User: A phenylalanine sits on a strand in this site, near a largely hydrophobic helix face and a few acidic residues. The target is a nucleotidyltransferase domain-containing protein from Bacteroidota, and the binder is a nanobody.

Target: MDTATREYLLAKKEKVSKQFKKVMQELYGERLAKVILYGSYARGDFHEESDIDFLVVLNDESINTFREVKFVNEQINKIVLEWSMAISFVPMNIKRFEKAKTPLLHFIRKEGKIL

Starting nanobody: DVQLVESGGGLVQAGGSLRLSCAASGFTFSEYKMYWGRQAPGKGREWVSGIGPDGGDTAYASSVKGRFTISRDNAKNTLYLQMNNLKPEDTALYYCVKGVGGYFDDSGRYIIKYYWGQGTQVTVSS

Structure prediction before any mutation:
């Protein structure tokens, strides 16, 4: 990937991340604990077809992932369409975020960037 | 191979109308949400309108509500955008967009991404 394309994608990632966080704040309000960027865009080893990976931590005692996806889907679709960048969305309640020892959470704790 | 072929663009006076079409092939058209996007000169791509697989659940960007109408004909594998009362700010390259939809990958992430056509130019003169 050439330098100009990389600079362009980094600029898009910054704008998408700000918009994504704003939309999550608007949708979730007090339920939102944090939004974490992880994966190749957090590490810097992204390529042109990489998605932007977001973990959304919620203050709820428990969540239903399919309900959260249905709740946010339309607004995330608008961001994806506007910027032509794929987005991955992973919702998680705060207790699981703090306690779980999965491979995904290991990498997020190592490389994730709280937005 | 997914193919999205847009047509119906052109030059039109402000206040005029155009109807865009998108011929889709390479996938089961009736199973997917479809969208129109656009890119104005010197700007990023933006979402214009979306429609559910069965022709319901239509949605529009606030800048086009009341002026644009999305529709689909699943028997003809064709997506439409009726554009009325066109304004100079509607000048853009208009894209037919097929999503994978939202889907869960093998690691449990919910992923949203789309296929974009080559576009059809709409130019609205004042």
């Amino acid at each position: 990937m050439d330098t100009a394309t990389r600079e362009y994608l980094l600029a898009k990632k910054e704008k998408v991340s700000k918009q994504f966080k704003k939309v999550m704040q608007e949708l979730y309000g007090e339920r939102l604990a944090k939004v974490i960027l992880y994966g190749s865009y957090a590490r810097g080893d992204f390529h042109e077809e990489s998605d932007i990976d977001f973990l959304v931590v919620l203050n709820d005692e428990s969540i239903n992932t399919f309900r959260e996806v249905k709740f946010v889907n339309e607004q995330i679709n608008k961001i994806v369409l506007e910027w032509s960048m794929a987005i991955s969305f992973v919702p998680m309640n705060i207790k699981r975020f703090e306690k779980a020892k999965t491979p995904l959470l290991h990498f997020i704790r190592k490389e994730g960037k709280i937005l | 191979d997914v193919q999205l072929v847009e047509s119906g663009g052109g030059l039109v006076q402000a206040g005029g109308s155009l109807r865009l079409s998108c011929a889709a092939s390479g996938f089961t058209f009736s199973e997917y949400k479809m969208y129109w996007g656009r890119q104005a000169p010197g700007k990023g791509r933006e979402w214009v309108s979306g429609i559910g697989p069965d022709g319901g659940d239509t949605a529009y960007a606030s800048s086009v509500k009341g002026r644009f109408t999305i529709s689909r004909d699943n028997a003809k594998n064709t997506l439409y955008l009726q554009m009325n009362n066109l304004k100079p700010e509607d000048t853009a390259l208009y894209y037919c967009v097929k999503g994978v939809g939202g889907y869960f990958d093998d690691s449990g992430r919910y992923i949203i991404k789309y296929y974009w056509g080559q576009g059809t130019q709409v130019t609205v003169s004042s």

How do they meet?

Advisor: Mostly through the binder's CDR3, which pairs backbone to backbone with the target strand at Ile87 and Phe89 and lays side chains against the helix. Numbering runs sequentially along each chain, with no antibody scheme. All structures and binding effects here are predictions, so experiments might disagree.

User: The first step is Y114W. Binder Tyr114, in CDR3, hydrogen-bonds to target Asn77 and rests against Val80 and Leu81. Is the variant a poorer binder than the start?

Advisor: Yes, it is predicted to be poorer. It has no reliable pose, so contacts cannot explain the loss. The starting design remains the current lead.

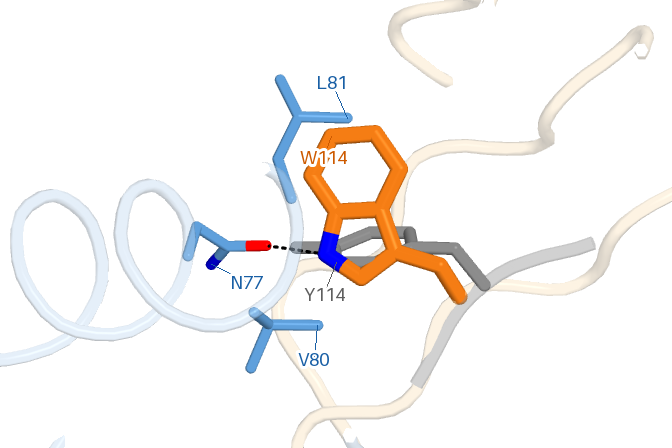
Y114W, with the old side chain gray, the new one orange, and target Asn77, Val80 and Leu81 blue. Here and below, any dashes link polar atoms that lie close in one sampled model; the text follows the consensus of the predictions, so the two can differ.

User: Binder Tyr110, also in CDR3, touches target Val69, hydrogen-bonds to Asn73 and pairs with the Phe89 backbone. Assess whether Y110S damages binding.

Advisor: It does; predicted binding suffers badly. No dependable placement emerges. Serine is probably too small to bridge strand and helix as tyrosine does.

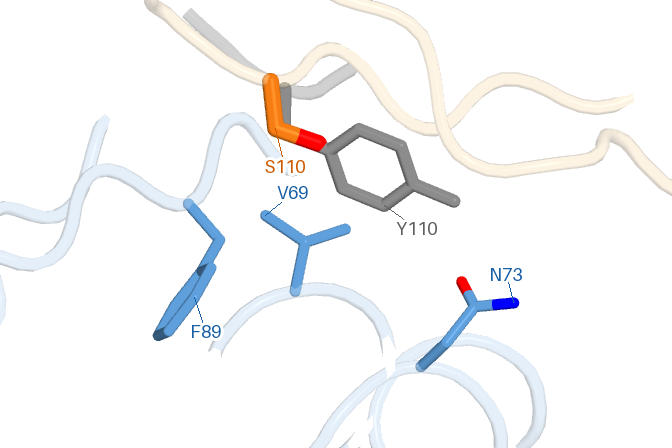
Y110S beside target Val69, Asn73 and Phe89.

User: In CDR3, Lys113 lies against target Ala86. What would you expect from K113R?

Advisor: Expect roughly unchanged binding. Arginine keeps that contact, adds salt bridges to target Glu49 and Asp51, and hydrogen-bonds to the Glu49 backbone. The cost of pulling those charges out of water may cancel the benefit. Lysine stays.

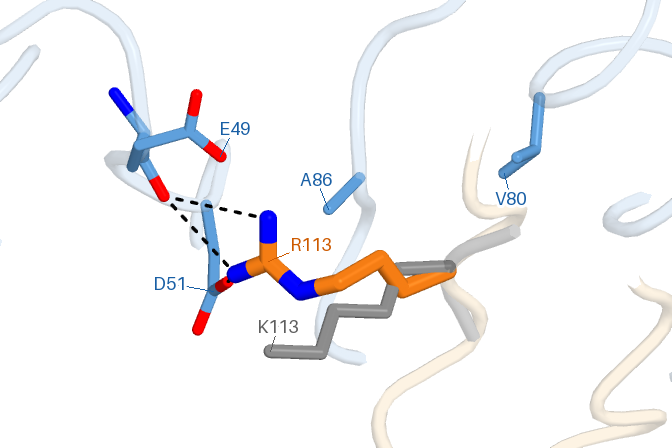
K113R with target Glu49, Asp51 and Ala86.

User: In CDR1, Lys33 has no steady target contact and Tyr35 touches target Leu81, while Ile111 in CDR3 touches target Ser88. What does K33L/Y35L/I111K do to affinity?

Advisor: It sharply reduces predicted affinity. The binding geometry becomes uncertain, and no single mutation can be blamed. None is kept.

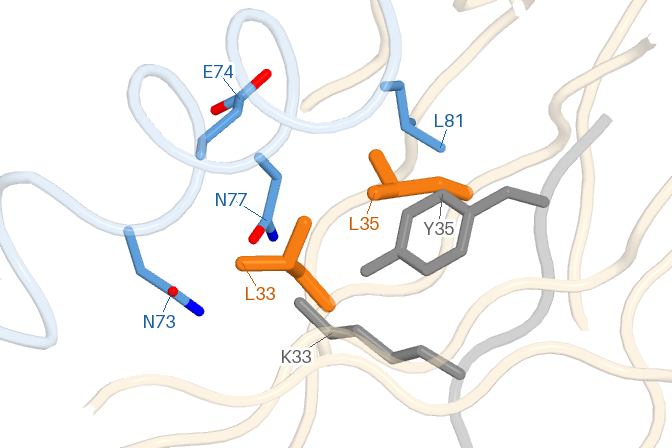
Y35L and K33L near target Asn73, Glu74, Asn77 and Leu81.

User: Binder Tyr35 touches target Leu81, Val100 in CDR3 has no steady partner, and Tyr114 meets target Asn77, Val80 and Leu81. How does Y35R/V100P/Y114W change affinity?

Advisor: It raises predicted affinity, and this variant becomes the current lead. Pro100 sits against target Asn77, Val80 and Leu81, with a backbone hydrogen bond to Asn77. Trp114 hydrogen-bonds to the target Val80 backbone and covers Val80, Leu81 and Ser84, while Arg35 only grazes the latter two.

Y114W alone is unfavorable, so its surroundings seem to matter. Proline may shape the loop to accommodate the larger ring, but the gain belongs to the three mutations together.

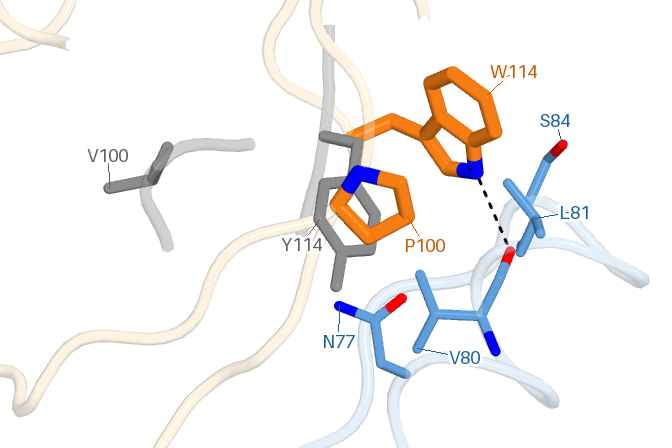
Y114W and V100P with target Asn77, Val80, Leu81 and Ser84.

User: Binder Lys33 now brushes target Leu81. Is the K33Y variant a poorer binder than the current lead?

Advisor: No, it is predicted to be a better one, and K33Y is carried forward. Tyr33 settles against Leu81, where an aromatic ring probably suits the hydrophobic surface better than a flexible, charged chain.

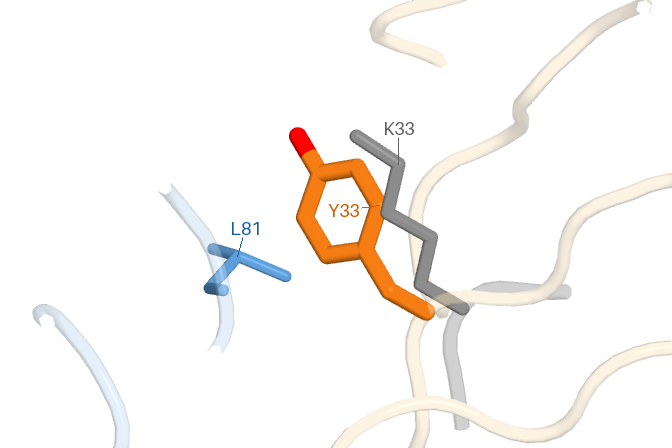
K33Y next to target Leu81.

User: Binder Ile111 rests on target Ser88. Assess whether I111V damages binding.

Advisor: It doesn't; modelled binding is stable. Valine also touches Ser88, and both side chains are β-branched and suit a strand, so the extra carbon seems to matter little. The current lead keeps isoleucine.

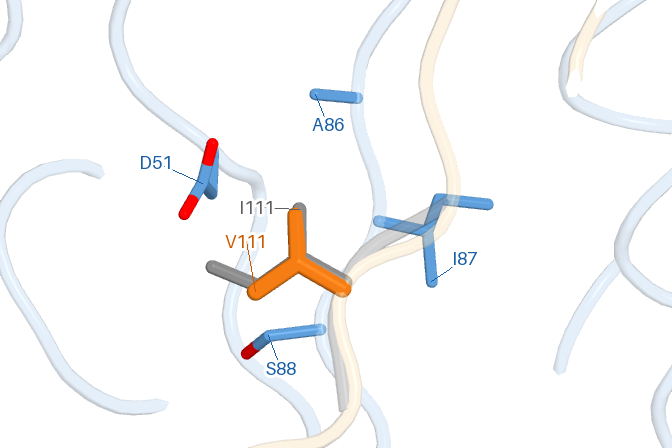
I111V with target Asp51, Ala86, Ile87 and Ser88.

User: Gly101 in CDR3 only just reaches target Asn77. What would you expect from G101S?

Advisor: Expect stronger binding, probably. Serine's contact with Asn77 is just as marginal, so the contacts do not explain the gain, though reduced loop flexibility is one possibility. G101S joins the current lead.

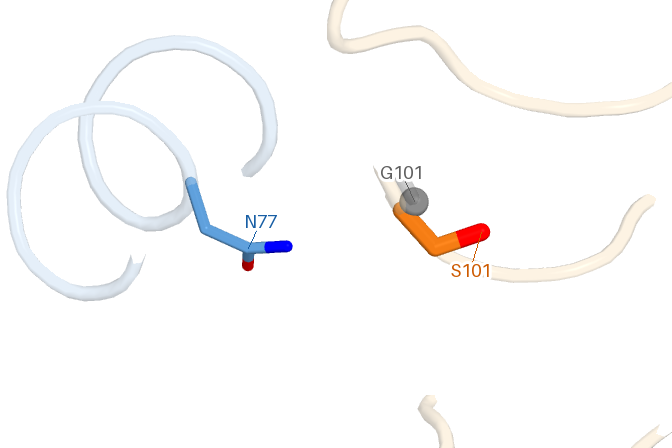
G101S near target Asn77.

User: Binder Tyr110 still engages target Val69, Asn73 and Phe89. What does Y110R do to affinity?

Advisor: It greatly reduces computed affinity, and the nanobody cannot be placed with confidence. Arginine has length, but its charge and flexibility probably fit poorly beside Val69.

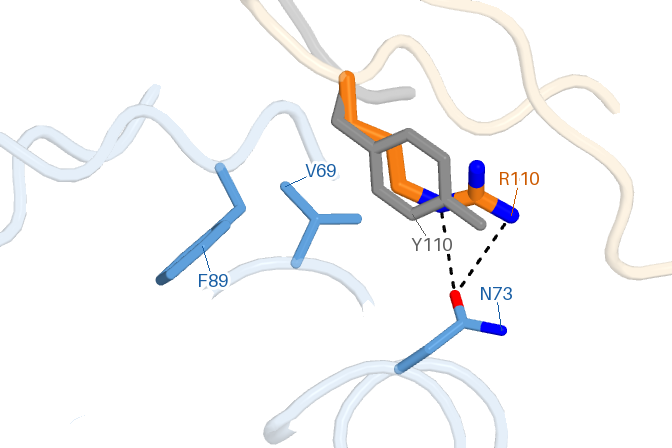
Y110R with target Val69, Asn73 and Phe89.

User: How does Y110E, replacing that same tyrosine between the target's helix and strand, change affinity?

Advisor: It is predicted to lower it steeply. The pose is unresolved, but glutamate lacks the ring and would presumably bring a charge into a partly hydrophobic spot.

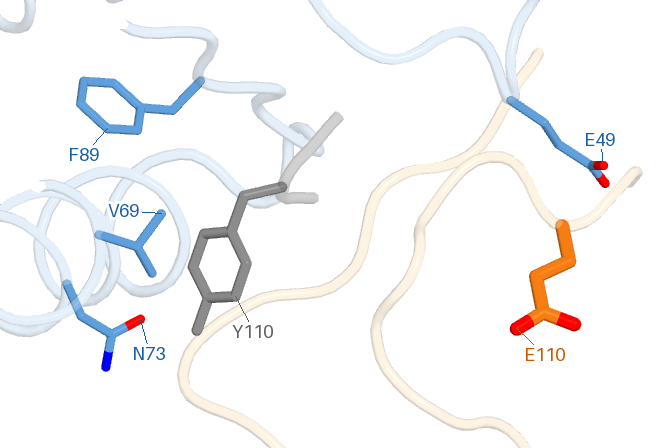
Y110E laid onto the earlier design's pose, with target Glu49, Val69, Asn73 and Phe89.

User: Y110A replaces the ring touching target Val69 and Asn73 with a methyl group. Is this variant a poorer binder than the current lead?

Advisor: Yes, far poorer in the prediction, with no trustworthy pose. Alanine is uncharged, which suggests that losing the tyrosine side chain is itself costly.

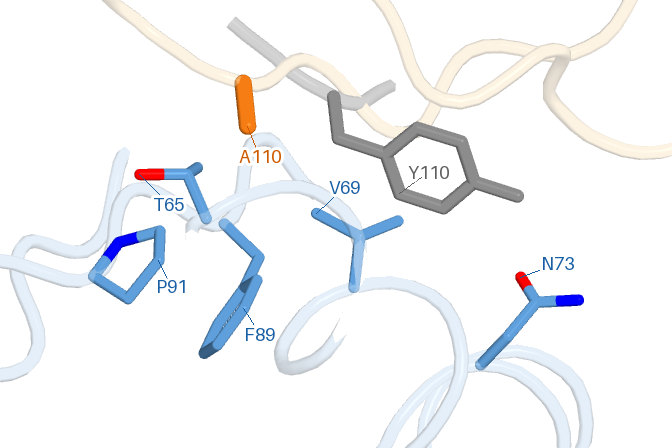
Y110A among target Thr65, Val69, Asn73, Phe89 and Pro91.

User: Binder Tyr33 touches target Leu81, Phe104 in CDR3 covers target Thr65, Phe66 and Val69, and Tyr110 meets target Val69, Asn73 and Phe89. Assess whether Y33N/F104H/Y110R damages binding.

Advisor: It does; predicted binding suffers heavily, and the interface is left undefined. Y110R alone causes a large loss, so this step says little about the other two mutations.

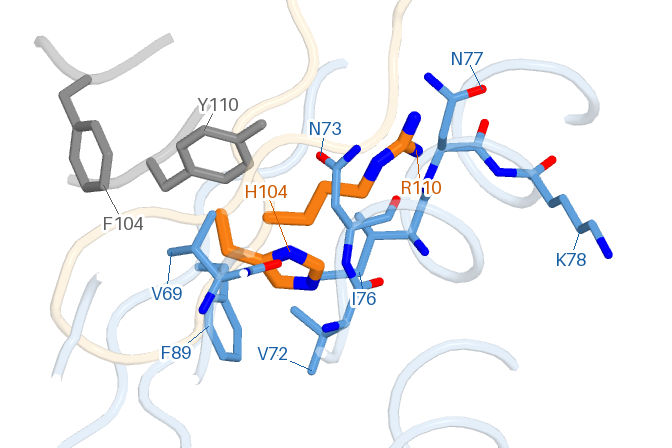
Y110R and F104H laid onto the earlier design's pose, with target residues including Val69, Asn73 and Phe89.

User: Binder Ile112, in CDR3, nestles against target Ile76, Asn77 and Val80 and pairs with the Ile87 backbone. Tyr33 and Phe104 have the contacts just described. What would you expect from Y33L/F104W/I112F?

Advisor: Expect much weaker binding. There is no reliable structure to inspect. The larger side chains at 104 and 112 may crowd the helix, but the three effects cannot be separated. The current lead stands.

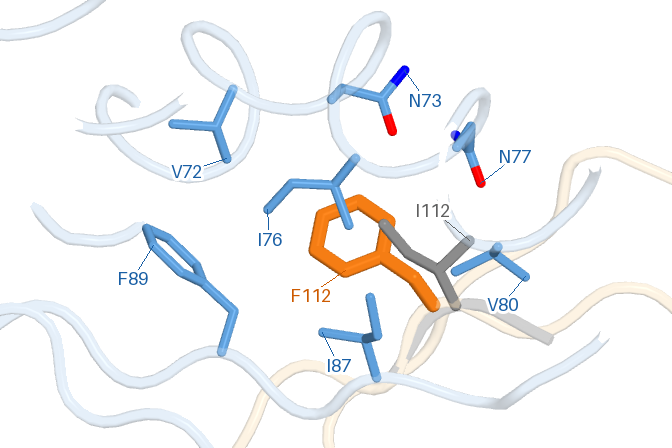
I112F with target residues including Ile76, Asn77, Val80 and Ile87.

User: Binder Ser101 skims target Asn77, Phe104 covers target Thr65, Phe66 and Val69, and Tyr110 engages target Val69, Asn73 and Phe89. What does S101N/F104V/Y110L do to affinity?

Advisor: It reduces predicted affinity by a wide margin. Asn101 still skims Asn77, and Val104 hardly reaches Val69. Leu110 touches Val69 and Phe89 and keeps the backbone pairing, but loses Asn73. Elsewhere, binder Arg35 gains a hydrogen bond to the target Leu81 backbone, while binder Arg109 loses its salt bridge to target Asp51. Removing both aromatic rings plausibly loosens the hold on the helix.

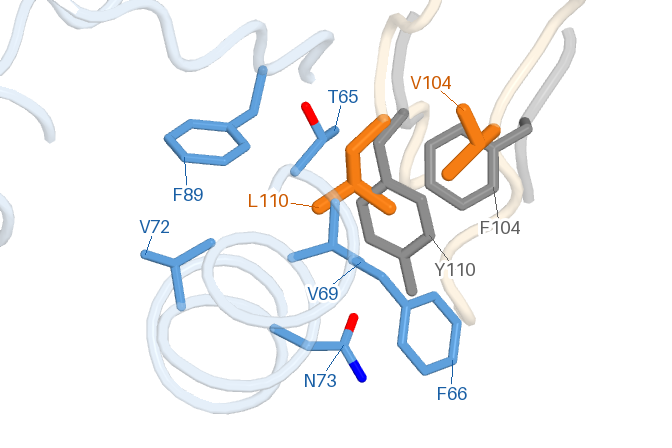
Y110L and F104V with target Thr65, Phe66, Val69, Asn73 and Phe89.

User: How does Y110L alone change affinity, given the tyrosine's contacts with target Val69, Asn73 and Phe89?

Advisor: It lowers modelled affinity drastically, so tyrosine stays. Leucine again keeps Val69 and Phe89 but cannot hydrogen-bond to Asn73. Binder Phe104 also loses target Phe66, and Arg109 its bridge to target Asp51. Hydrophobicity alone seems insufficient here: tyrosine's ring and hydroxyl probably also hold the neighbouring loop in position.

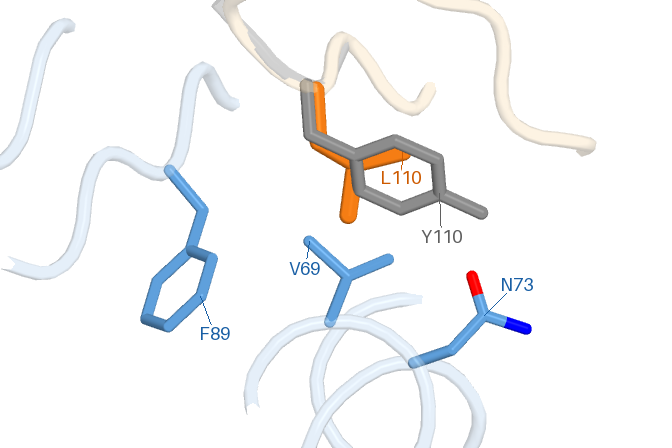
Y110L beside target Val69, Asn73 and Phe89.

User: Binder Pro100 lies on target Val80 and Leu81, and its backbone hydrogen-bonds to Asn77. Is the P100K variant a poorer binder than the current lead?

Advisor: Yes, it is predicted to be far poorer. Lys100 touches only Asn77. Binder Tyr33 loses target Leu81, while binder Arg35 and Trp114 lose their hydrogen bonds to target Ser84 and the Val80 backbone, respectively. New hydrogen bonds link binder Arg45 to Ser84 and Trp114 to Asn77, and binder Trp116 touches Ser84, but these apparently do not compensate. Proline's rigid, nonpolar ring may organize this whole patch.

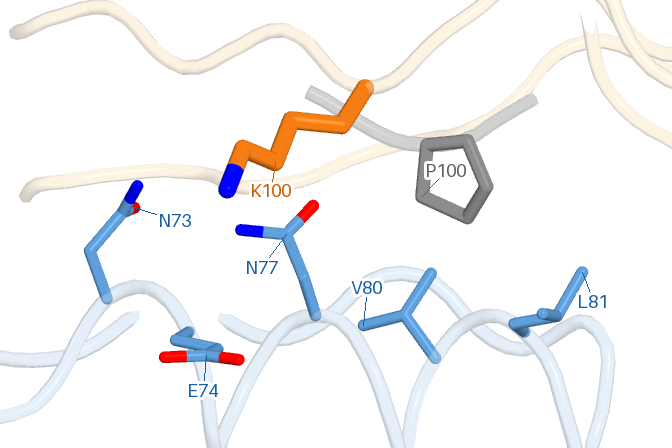
P100K with target Asn73, Glu74, Asn77, Val80 and Leu81.

User: Which design is best overall?

Advisor: The one carrying K33Y/Y35R/V100P/G101S/Y114W. It is predicted to bind far better than the start, with a confidently modelled interface.

Its sequence: DVQLVESGGGLVQAGGSLRLSCAASGFTFSEYYMRWGRQAPGKGREWVSGIGPDGGDTAYASSVKGRFTISRDNAKNTLYLQMNNLKPEDTALYYCVKGPSGYFDDSGRYIIKWYWGQGTQVTVSS

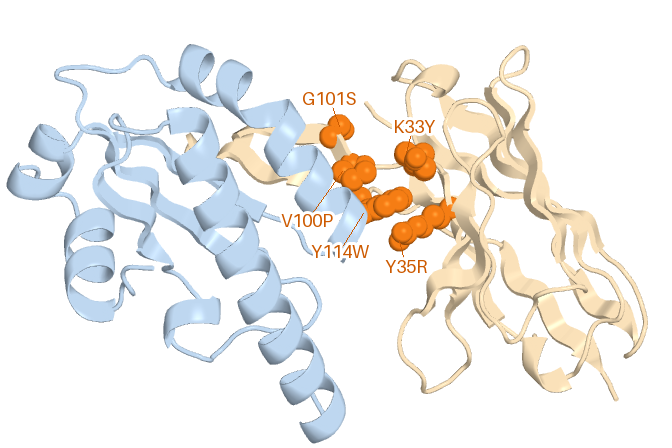
The final complex, with the target pale blue, the binder pale orange and side chains that differ from the start as orange spheres.

User: What does this target want from a binder?

Advisor: The predictions favor a CDR3 that pairs with the target strand through binder positions 110 and 112 while covering the adjacent helix. Tyrosine at 110 is the clearest preference, offering a ring for target Val69 and a hydroxyl for Asn73. Binder Phe104 and Ile112 supply hydrophobic contact and Arg109 meets target Asp51 and Asp53, though none of these is varied alone.

Around target Val80, Leu81 and Ser84, the predictions favor an aromatic Tyr33 and a rigid Pro100 on the binder, alongside Trp114 and Arg35 as hydrogen-bond donors. Serine is preferred to glycine at 101, while 111 and 113 tolerate conservative swaps.

They argue against small, charged or aliphatic replacements at 110, lysine at 100, and Trp114 introduced by itself. Extra salt bridges from 113 to the target's acidic loop bring no clear predicted gain.